The surface covered by this nanobody lay on a Bro-N domain-containing protein from Rhizobium. It combined several strands, a neighbouring helix and loops near both ends of the target chain.

Target sequence: MNTVTCHGHTIRMLNISGTIWIAAPDALRALGVDIARKGASVHLQKLPRTEVRLVTSSQYPDLFAGRRGNPRMNLVTEQGLALLREQSGKFCAG

Starting nanobody: QVQLVESGGGLVQVGGSLRLSCVVSGSTPSTNTMGWYRQAPGKRREMVADILTIGLAFYAGSVKGRFTISRDNAKKTSYLQMNNVKPEDTGVYYCRLKGGTEYWGQGTQVTVSS

In silico complex, binder last:
């Protein structure tokens, strides 16, 4: 797992089988989307299924920084992020 | 068709620096990942760095902090700045572009001498 900072936004990324996946909560926050009230998944419903993936802490424990339980997180591809950017604010607004 | 041409390889002393370039020609999707992979003799090809269209970069642990990947989308070019090189950085460096289909360059040799 790699972590990058973009204008104060921390973004987690994974390489899964040669494809870079981005933590959807991080991508949405970097677009200026408020996910605190309704979560991240509500904002991903219109994305093609090829551009979104749900993962668990048992699959990718480093992504969850050792959190207890089996939390879940959506990942998006760069193409998924591009589609979100068309309908949202600027990515990593600085 | 799509062609990837690497340049900038050669001989470099331990602790030195070298900059690799990869120019992409042909029609490619607007959203893509450009990257650099390397292969040392007797070893498998390994990822060195990837960079997204939006400029976010992903590095192998062995090169993080020493190598920097960048891209110029207007020129369809990626760059790998190799600093503080080590003997284990010796190998053939391949440019990669992935945007649905995956494309590779022919490779450029980097040799780190002591």
């Amino acid at each position: 797992m790699n972590t990058v900072t973009c204008h104060g936004h921390t973004i987690r990324m994974l390489n899964i089988s040669g494809t870079i996946w981005i933590a959807a909560p991080d991508a949405l926050r970097a677009l200026g989307v408020d996910i605190a009230r309704k979560g991240a998944s509500v904002h991903l419903q219109k994305l093609p299924r090829t551009e979104v993936r749900l993962v668990t802490s048992s699959q990718y424990p480093d992504l969850f920084a050792g959190r207890r339980g089996n939390p879940r997180m959506n990942l998006v591809t760069e193409q998924g992020l591009a589609l979100l950017r068309e309908q949202s604010g600027k990515f990593c607004a600085g | 068709q799509v062609q990837l041409v690497e340049s900038g390889g050669g001989l470099v002393q331990v602790g030195g620096s070298l900059r690799l370039s990869c120019v992409v020609s042909g029609s490619t999707p607007s959203t893509n990942t450009m990257g650099w992979y390397r292969q040392a003799p007797g070893k498998r090809r390994e990822m060195v760095a990837d960079i997204l269209t939006i400029g976010l970069a992903f590095y192998a642990g062995s090169v993080k902090g020493r190598f920097t990947i960048s891209r110029d989308n207007a020129k369809k070019t990626s760059y790998l700045q190799m600093n503080n090189v080590k003997p284990e950085d010796t190998g053939v460096y391949y440019c990669r572009l992935k945007g649905g289909t995956e494309y590779w360059g022919q490779g450029t040799q980097v040799t780190v001498s002591s």

Residues are numbered sequentially along each chain, not by an antibody scheme. At the start, the binder's CDR2 supplied most of the interface, lying across the target's M13, I20, I22 and F91 and hydrogen bonding to its N2 and E78. From CDR1, T31 reached the target's helix, and from CDR3, R96 bonded to the backbone of the target's G18.

All structures and binding changes were computed, reflecting a model's assessment of each variant's interface rather than any measurement. Each variant carried one swap in the template, meaning the best design up to that point.

## Variant 1: T31H

The binder's T31 rested against the target's E78 and hydrogen bonded to Q79. Carrying T31H, the binder was predicted to attach much less firmly. The model could not place it reliably, so no new contacts could be read. An imidazole ring may have been awkward to fit where a small side chain had met the helix.

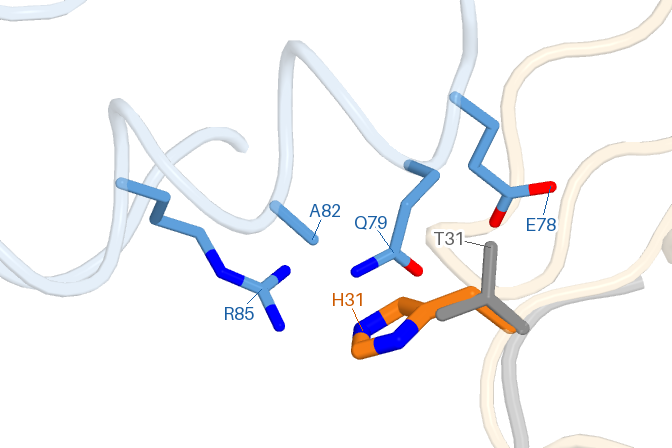
T31H near the target's E78, Q79, A82 and R85, with the old side chain in gray, the new one in orange and target residues in blue. Only one of the repeated predictions is pictured each time, with dashes for its possible hydrogen bonds; the discussion ignores those that don't recur across predictions.

## Variant 2: A57P

In CDR2, A57 only grazed the target's N2, V4 and M13. Against the target, the A57P variant was predicted to perform better than the template. The proline settled against the target's V4. Its ring offered more nonpolar surface and, by restricting the backbone, may also have steadied the loop. A57P was carried forward.

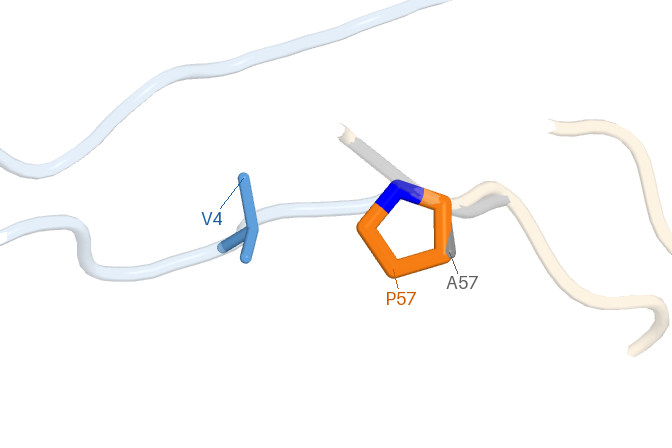
A57P beside the target's V4.

## Variant 3: L52F

The binder was next altered by L52F, at a CDR2 leucine nestled against the target's I20, I22 and E78. Its predicted grip was greatly loosened, and no dependable binding arrangement emerged. Both side chains are hydrophobic, so the likelier difficulty was fitting a broad, rigid ring into a space that suited leucine.

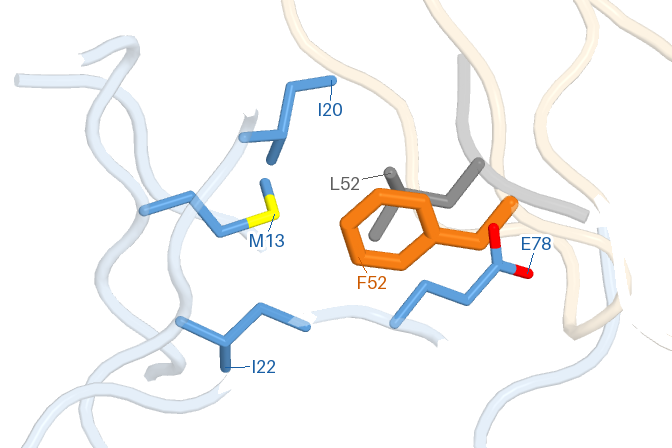
L52F among the target's M13, I20, I22 and E78.

## Variant 4: I54R

The binder's I54 touched the target's F91, while its backbone hydrogen bonded to E78. With I54R, the binder was expected to attach far less firmly. Yet the arginine kept both interactions, reached the target's A82 and formed a salt bridge with E78. These contacts did not explain the loss, although partly burying a charge beside F91 may have cost more than the salt bridge repaid.

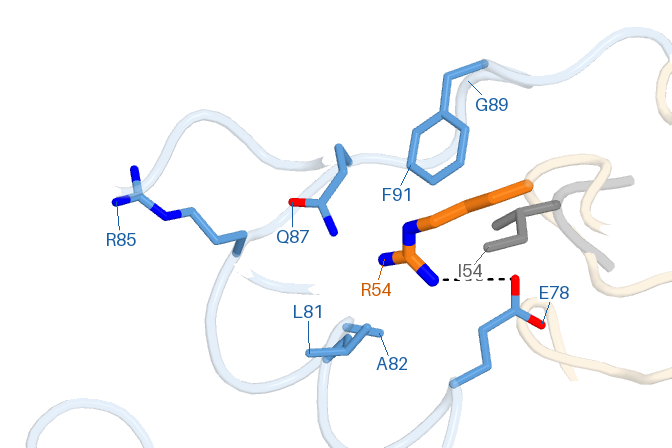
I54R with the target's E78, L81, A82, R85 and F91.

## Variant 5: I54P

I54P replaced the same isoleucine, with its contact to the target's F91 and backbone bond to E78. This variant was predicted to perform on par with the template. Proline still touched F91 but, lacking an amide hydrogen, gave up the backbone bond. Elsewhere, the binder's T33 gained a hydrogen bond to the target's E78, and T31 met A82 while losing its bond to Q79. These changes may have balanced out. The template kept I54.

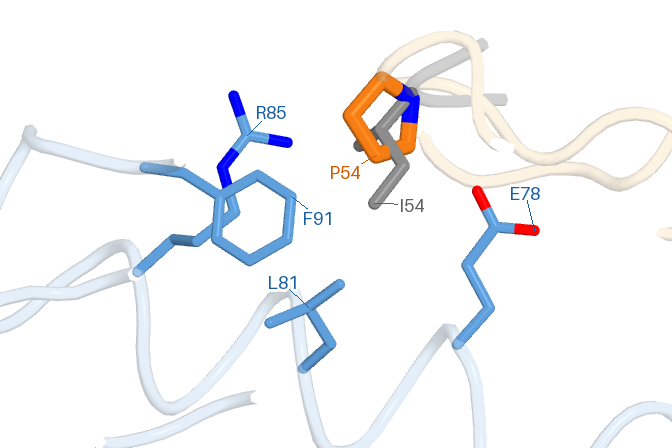
I54P with the target's E78, L81, R85 and F91.

## Variant 6: T31V

The swap T31V put a methyl group in place of the hydroxyl of a threonine that touched the target's E78 and Q79 and bonded to the latter. The modelled grip was sharply loosened. Valine retained contact with both residues but could not make the hydrogen bond. That was the visible difference, though a single comparison could not establish it as the cause.

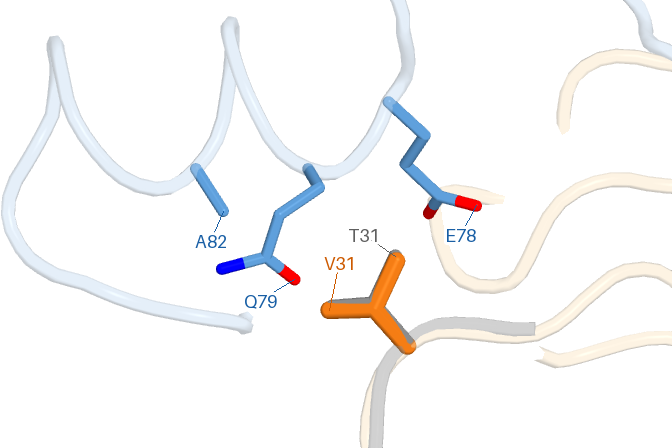
T31V beside the target's E78, Q79 and A82.

## Variant 7: T31Y

T31Y introduced a large aromatic side chain where threonine lay against the target's E78 and bonded to Q79. The binder was predicted to attach less firmly. Tyrosine touched E78 and reached further along the helix, meeting A82 and hydrogen bonding to R85. These new partners apparently did not make up for the close fit at Q79.

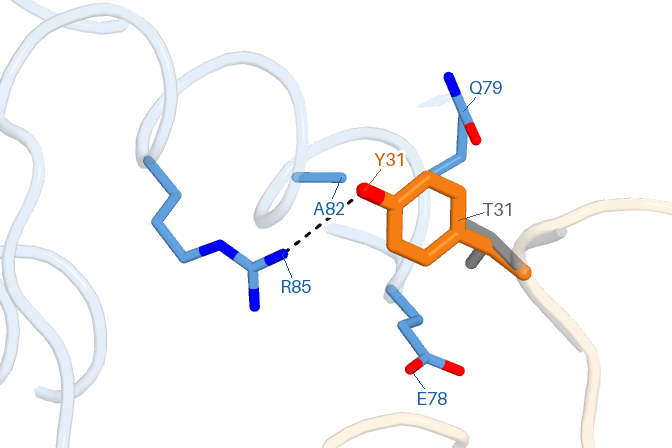
T31Y along the target's E78, Q79, A82 and R85.

## Variant 8: L56N

In CDR2, L56 sat on a hydrophobic patch formed by the target's V4, M13 and F91. The L56N variant performed far worse than the template in the prediction, and its position on the target was left uncertain. Asparagine is close to leucine in size, but its polar amide would probably have found little on this patch to replace the water it shed.

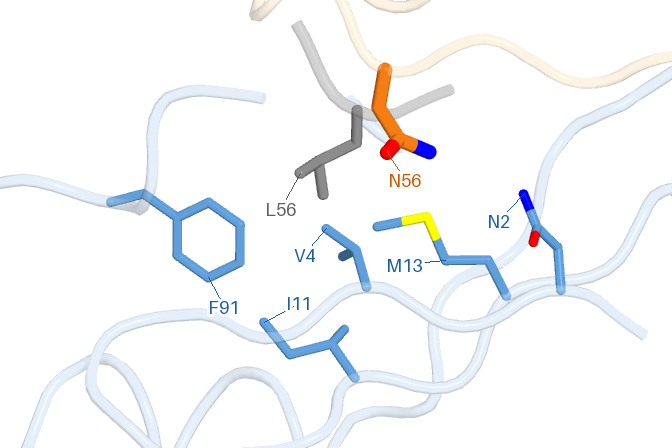
L56N near the target's N2, V4, I11, M13 and F91.

## Variant 9: Y59Q

The binder was altered by Y59Q, at a CDR2 residue whose backbone hydrogen bonded to the target's N2. Its predicted grip stayed about as it was. Glutamine made the same bond, which plausibly explained the tolerance, since a main-chain interaction need not depend on the side chain. The template retained Y59.

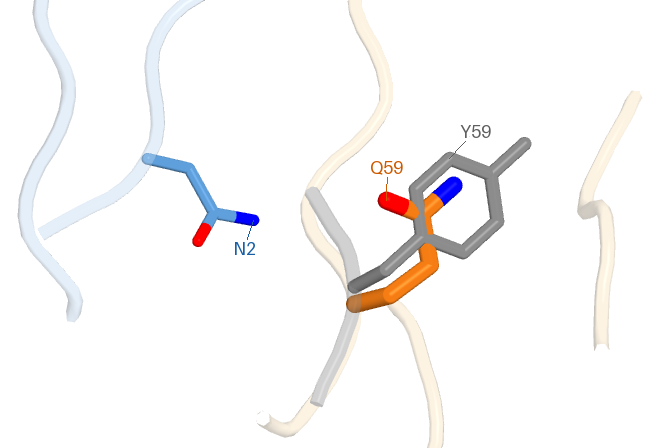
Y59Q beside the target's N2.

## Variant 10: T31H with P57

T31H was tried again, now in the template containing P57, where threonine touched the target's E78 and bonded to Q79. Predicted attachment was much weaker. This time the contacts could be read: histidine touched only the target's A82. The ring seemed unable to occupy the threonine's place, and it gained little in exchange.

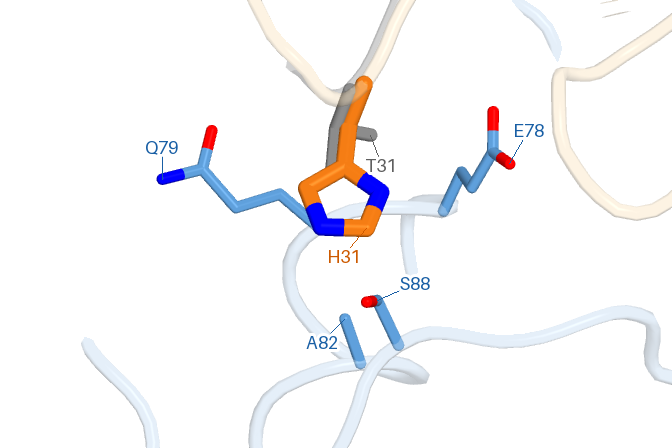
T31H near the target's E78, Q79, A82 and S88.

## Variant 11: L56I

L56I exchanged the leucine lying on the target's V4, M13 and F91 for its isomer. The variant was predicted to perform far worse than the template, and the model found no trustworthy placement for it. Hydrophobicity alone was evidently insufficient. Isoleucine branches right next to the backbone, which may have crowded the loop or directed its carbons away from the patch.

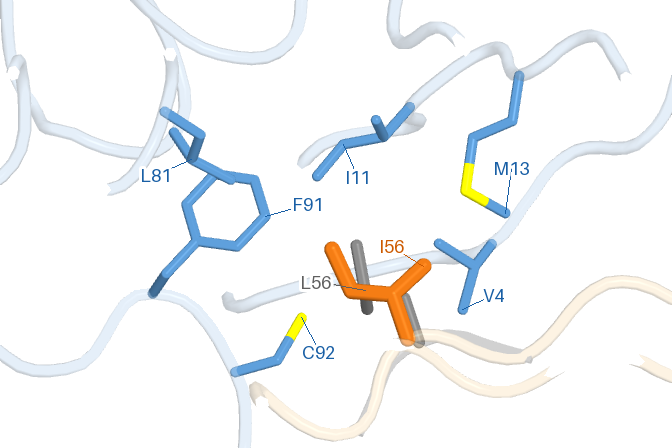
L56I among the target's V4, I11, M13, L81, F91 and C92.

## Variant 12: F58Y

The swap F58Y added a hydroxyl to a CDR2 ring that spread across the target's N2, M13, L14, N15 and I20. The binder's predicted grip was tightened. Tyrosine preserved all those contacts and added a hydrogen bond to the backbone of the target's N15. The gain probably came from satisfying a nearby polar group without disturbing the ring's fit. F58Y joined A57P in the template.

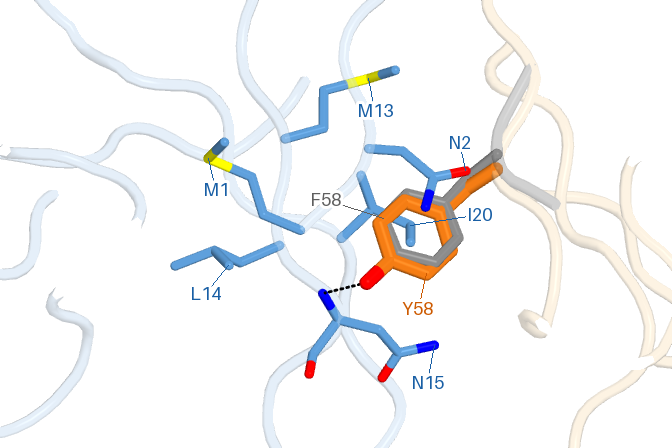
F58Y against the target's M1, N2, M13, L14, N15 and I20.

## Variant 13: T31V with P57 and Y58

In the updated template, T31 still touched the target's E78 and Q79 and bonded to Q79. Carrying T31V, this binder was predicted to attach with roughly equal firmness. As in variant 6, valine kept the contacts and lost the bond, so the local interactions did not explain the differing outcomes. Y58 may have made the interface more forgiving, or the predictions may simply have varied. Either way, the Q79 bond was not always required. T31 was retained.

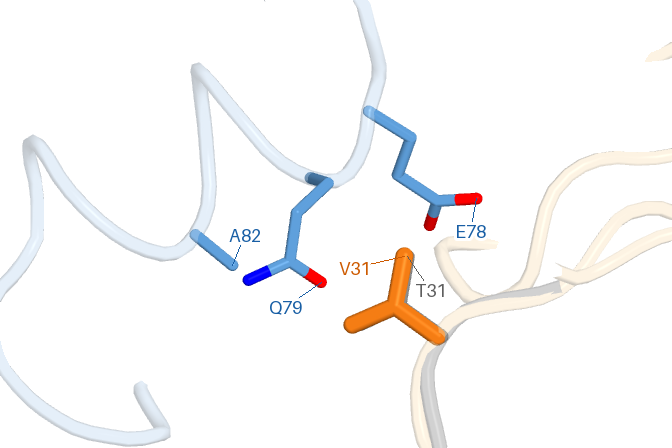
T31V with the target's E78, Q79 and A82.

## Variant 14: Y58I

The binder's Y58 covered the target's N2, M13, L14, N15 and I20 and bonded to the N15 backbone. The Y58I variant's computed performance fell far below the template's. Isoleucine lost both the contact and the bond with N15 while still touching the others. Because phenylalanine had also served here without a hydroxyl, the reach and flat face of the ring probably mattered too.

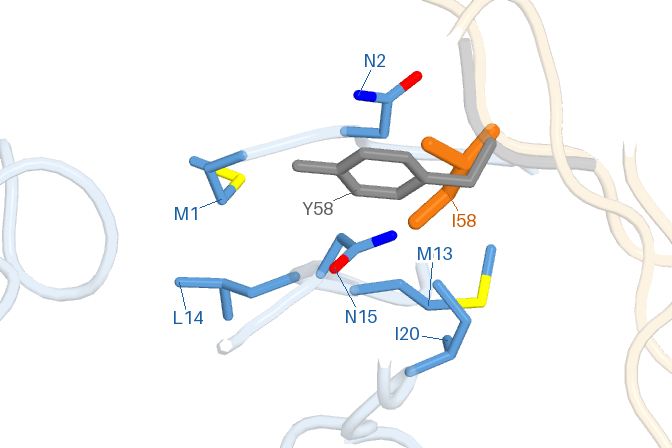
Y58I against the target's M1, N2, M13, L14, N15 and I20.

## Variant 15: D50G

D50G removed a CDR2 side chain that touched the target's I20 and, in this template, hydrogen bonded to N15. The predicted grip was greatly loosened. Glycine made no lasting contact, and the damage spread: the binder's L52 left the target's I20 and I22, and I54 lost its backbone bond to E78. The aspartate therefore seemed to help position the rest of CDR2, although glycine's flexibility could also have contributed.

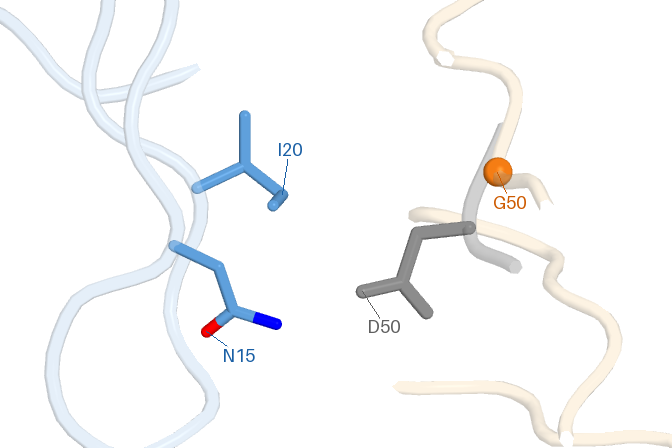
D50G near the target's N15 and I20.

## Variant 16: L56P

The binder's L56 now touched the target's I11 as well as V4, M13 and F91. With L56P, the binder was expected to attach much less firmly, and no reliable bound structure was obtained. Proline probably reached too little of the patch, and its constrained backbone, directly before P57, may have distorted the loop.

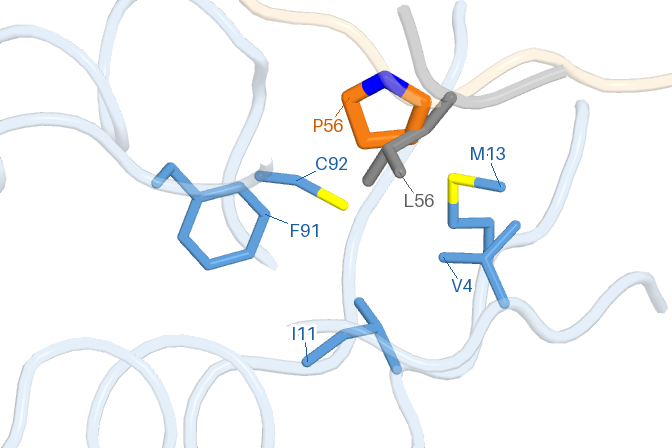
L56P near the target's V4, I11, M13, F91 and C92.

## Variant 17: T31N

T31N offered another small polar residue in place of the threonine that touched the target's E78 and Q79 and bonded to Q79. The variant was predicted to perform far worse than the template. Asparagine kept a hydrogen bond to Q79 but lost the close packing against both residues. This suggested that the bond could not stand in for threonine's compact, branched shape.

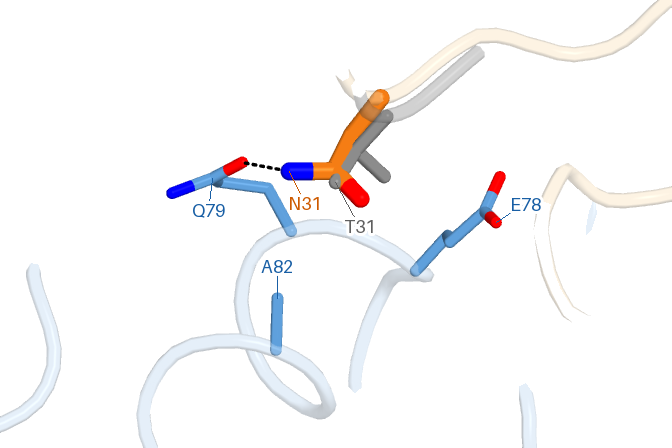
T31N beside the target's E78, Q79 and A82.

## Variant 18: L56F

The binder was altered by L56F, enlarging the side chain that lay on the target's V4, I11, M13 and F91. Its modelled grip was tightened. Phenylalanine kept those partners and also reached the target's C6. Like leucine, it is nonpolar and unbranched next to the backbone, and its ring probably filled the patch more completely. L56F was carried forward.

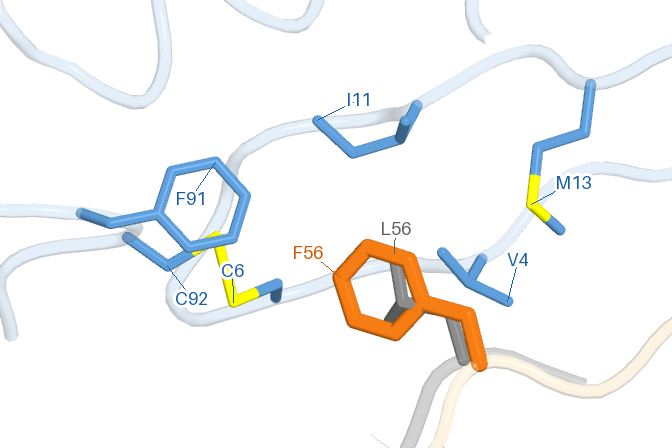
L56F among the target's V4, C6, I11, M13, F91 and C92.

## The resulting design

The best design combined L56F, A57P and F58Y, all adjacent in CDR2. It was predicted to bind far better than the starting nanobody, and its interface was modelled with confidence.

Final nanobody: QVQLVESGGGLVQVGGSLRLSCVVSGSTPSTNTMGWYRQAPGKRREMVADILTIGFPYYAGSVKGRFTISRDNAKKTSYLQMNNVKPEDTGVYYCRLKGGTEYWGQGTQVTVSS

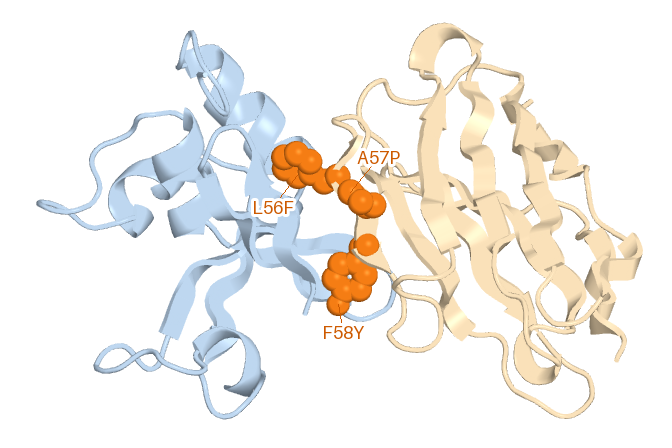
The whole final complex, with the target in pale blue, the binder in pale orange and the side chains that differ from the start as orange spheres.

## What the target wanted

The predictions favored an interface carried by CDR2. Binder position 56 did best with phenylalanine on the target's hydrophobic patch of V4, C6, I11, M13 and F91, and poorly with polar, beta-branched or proline replacements. Position 58 favored an aromatic ring, preferably tyrosine bonding to the target's N15 backbone. Between them, proline at 57 helped, perhaps by shaping the loop, since it was not among the final design's main contacts.

Around this core, the predictions favored keeping the binder's D50 by the target's N15 and I20, and leucine rather than a larger ring at 52. Position 54 accepted a compact nonpolar residue against the target's F91, but not arginine, despite its salt bridge. Position 59, which bonded through its backbone, tolerated glutamine. The binder's T53 and R96 kept their bonds to the target's E78 and G18 but were never varied.

At the target's helix, threonine remained the safest choice for binder position 31. Valine gave mixed results, while histidine, tyrosine and asparagine were all disfavored. Overall, the predictions favored swaps that extended an existing fit, and disfavored giving up that fit even when a polar bond was offered in return.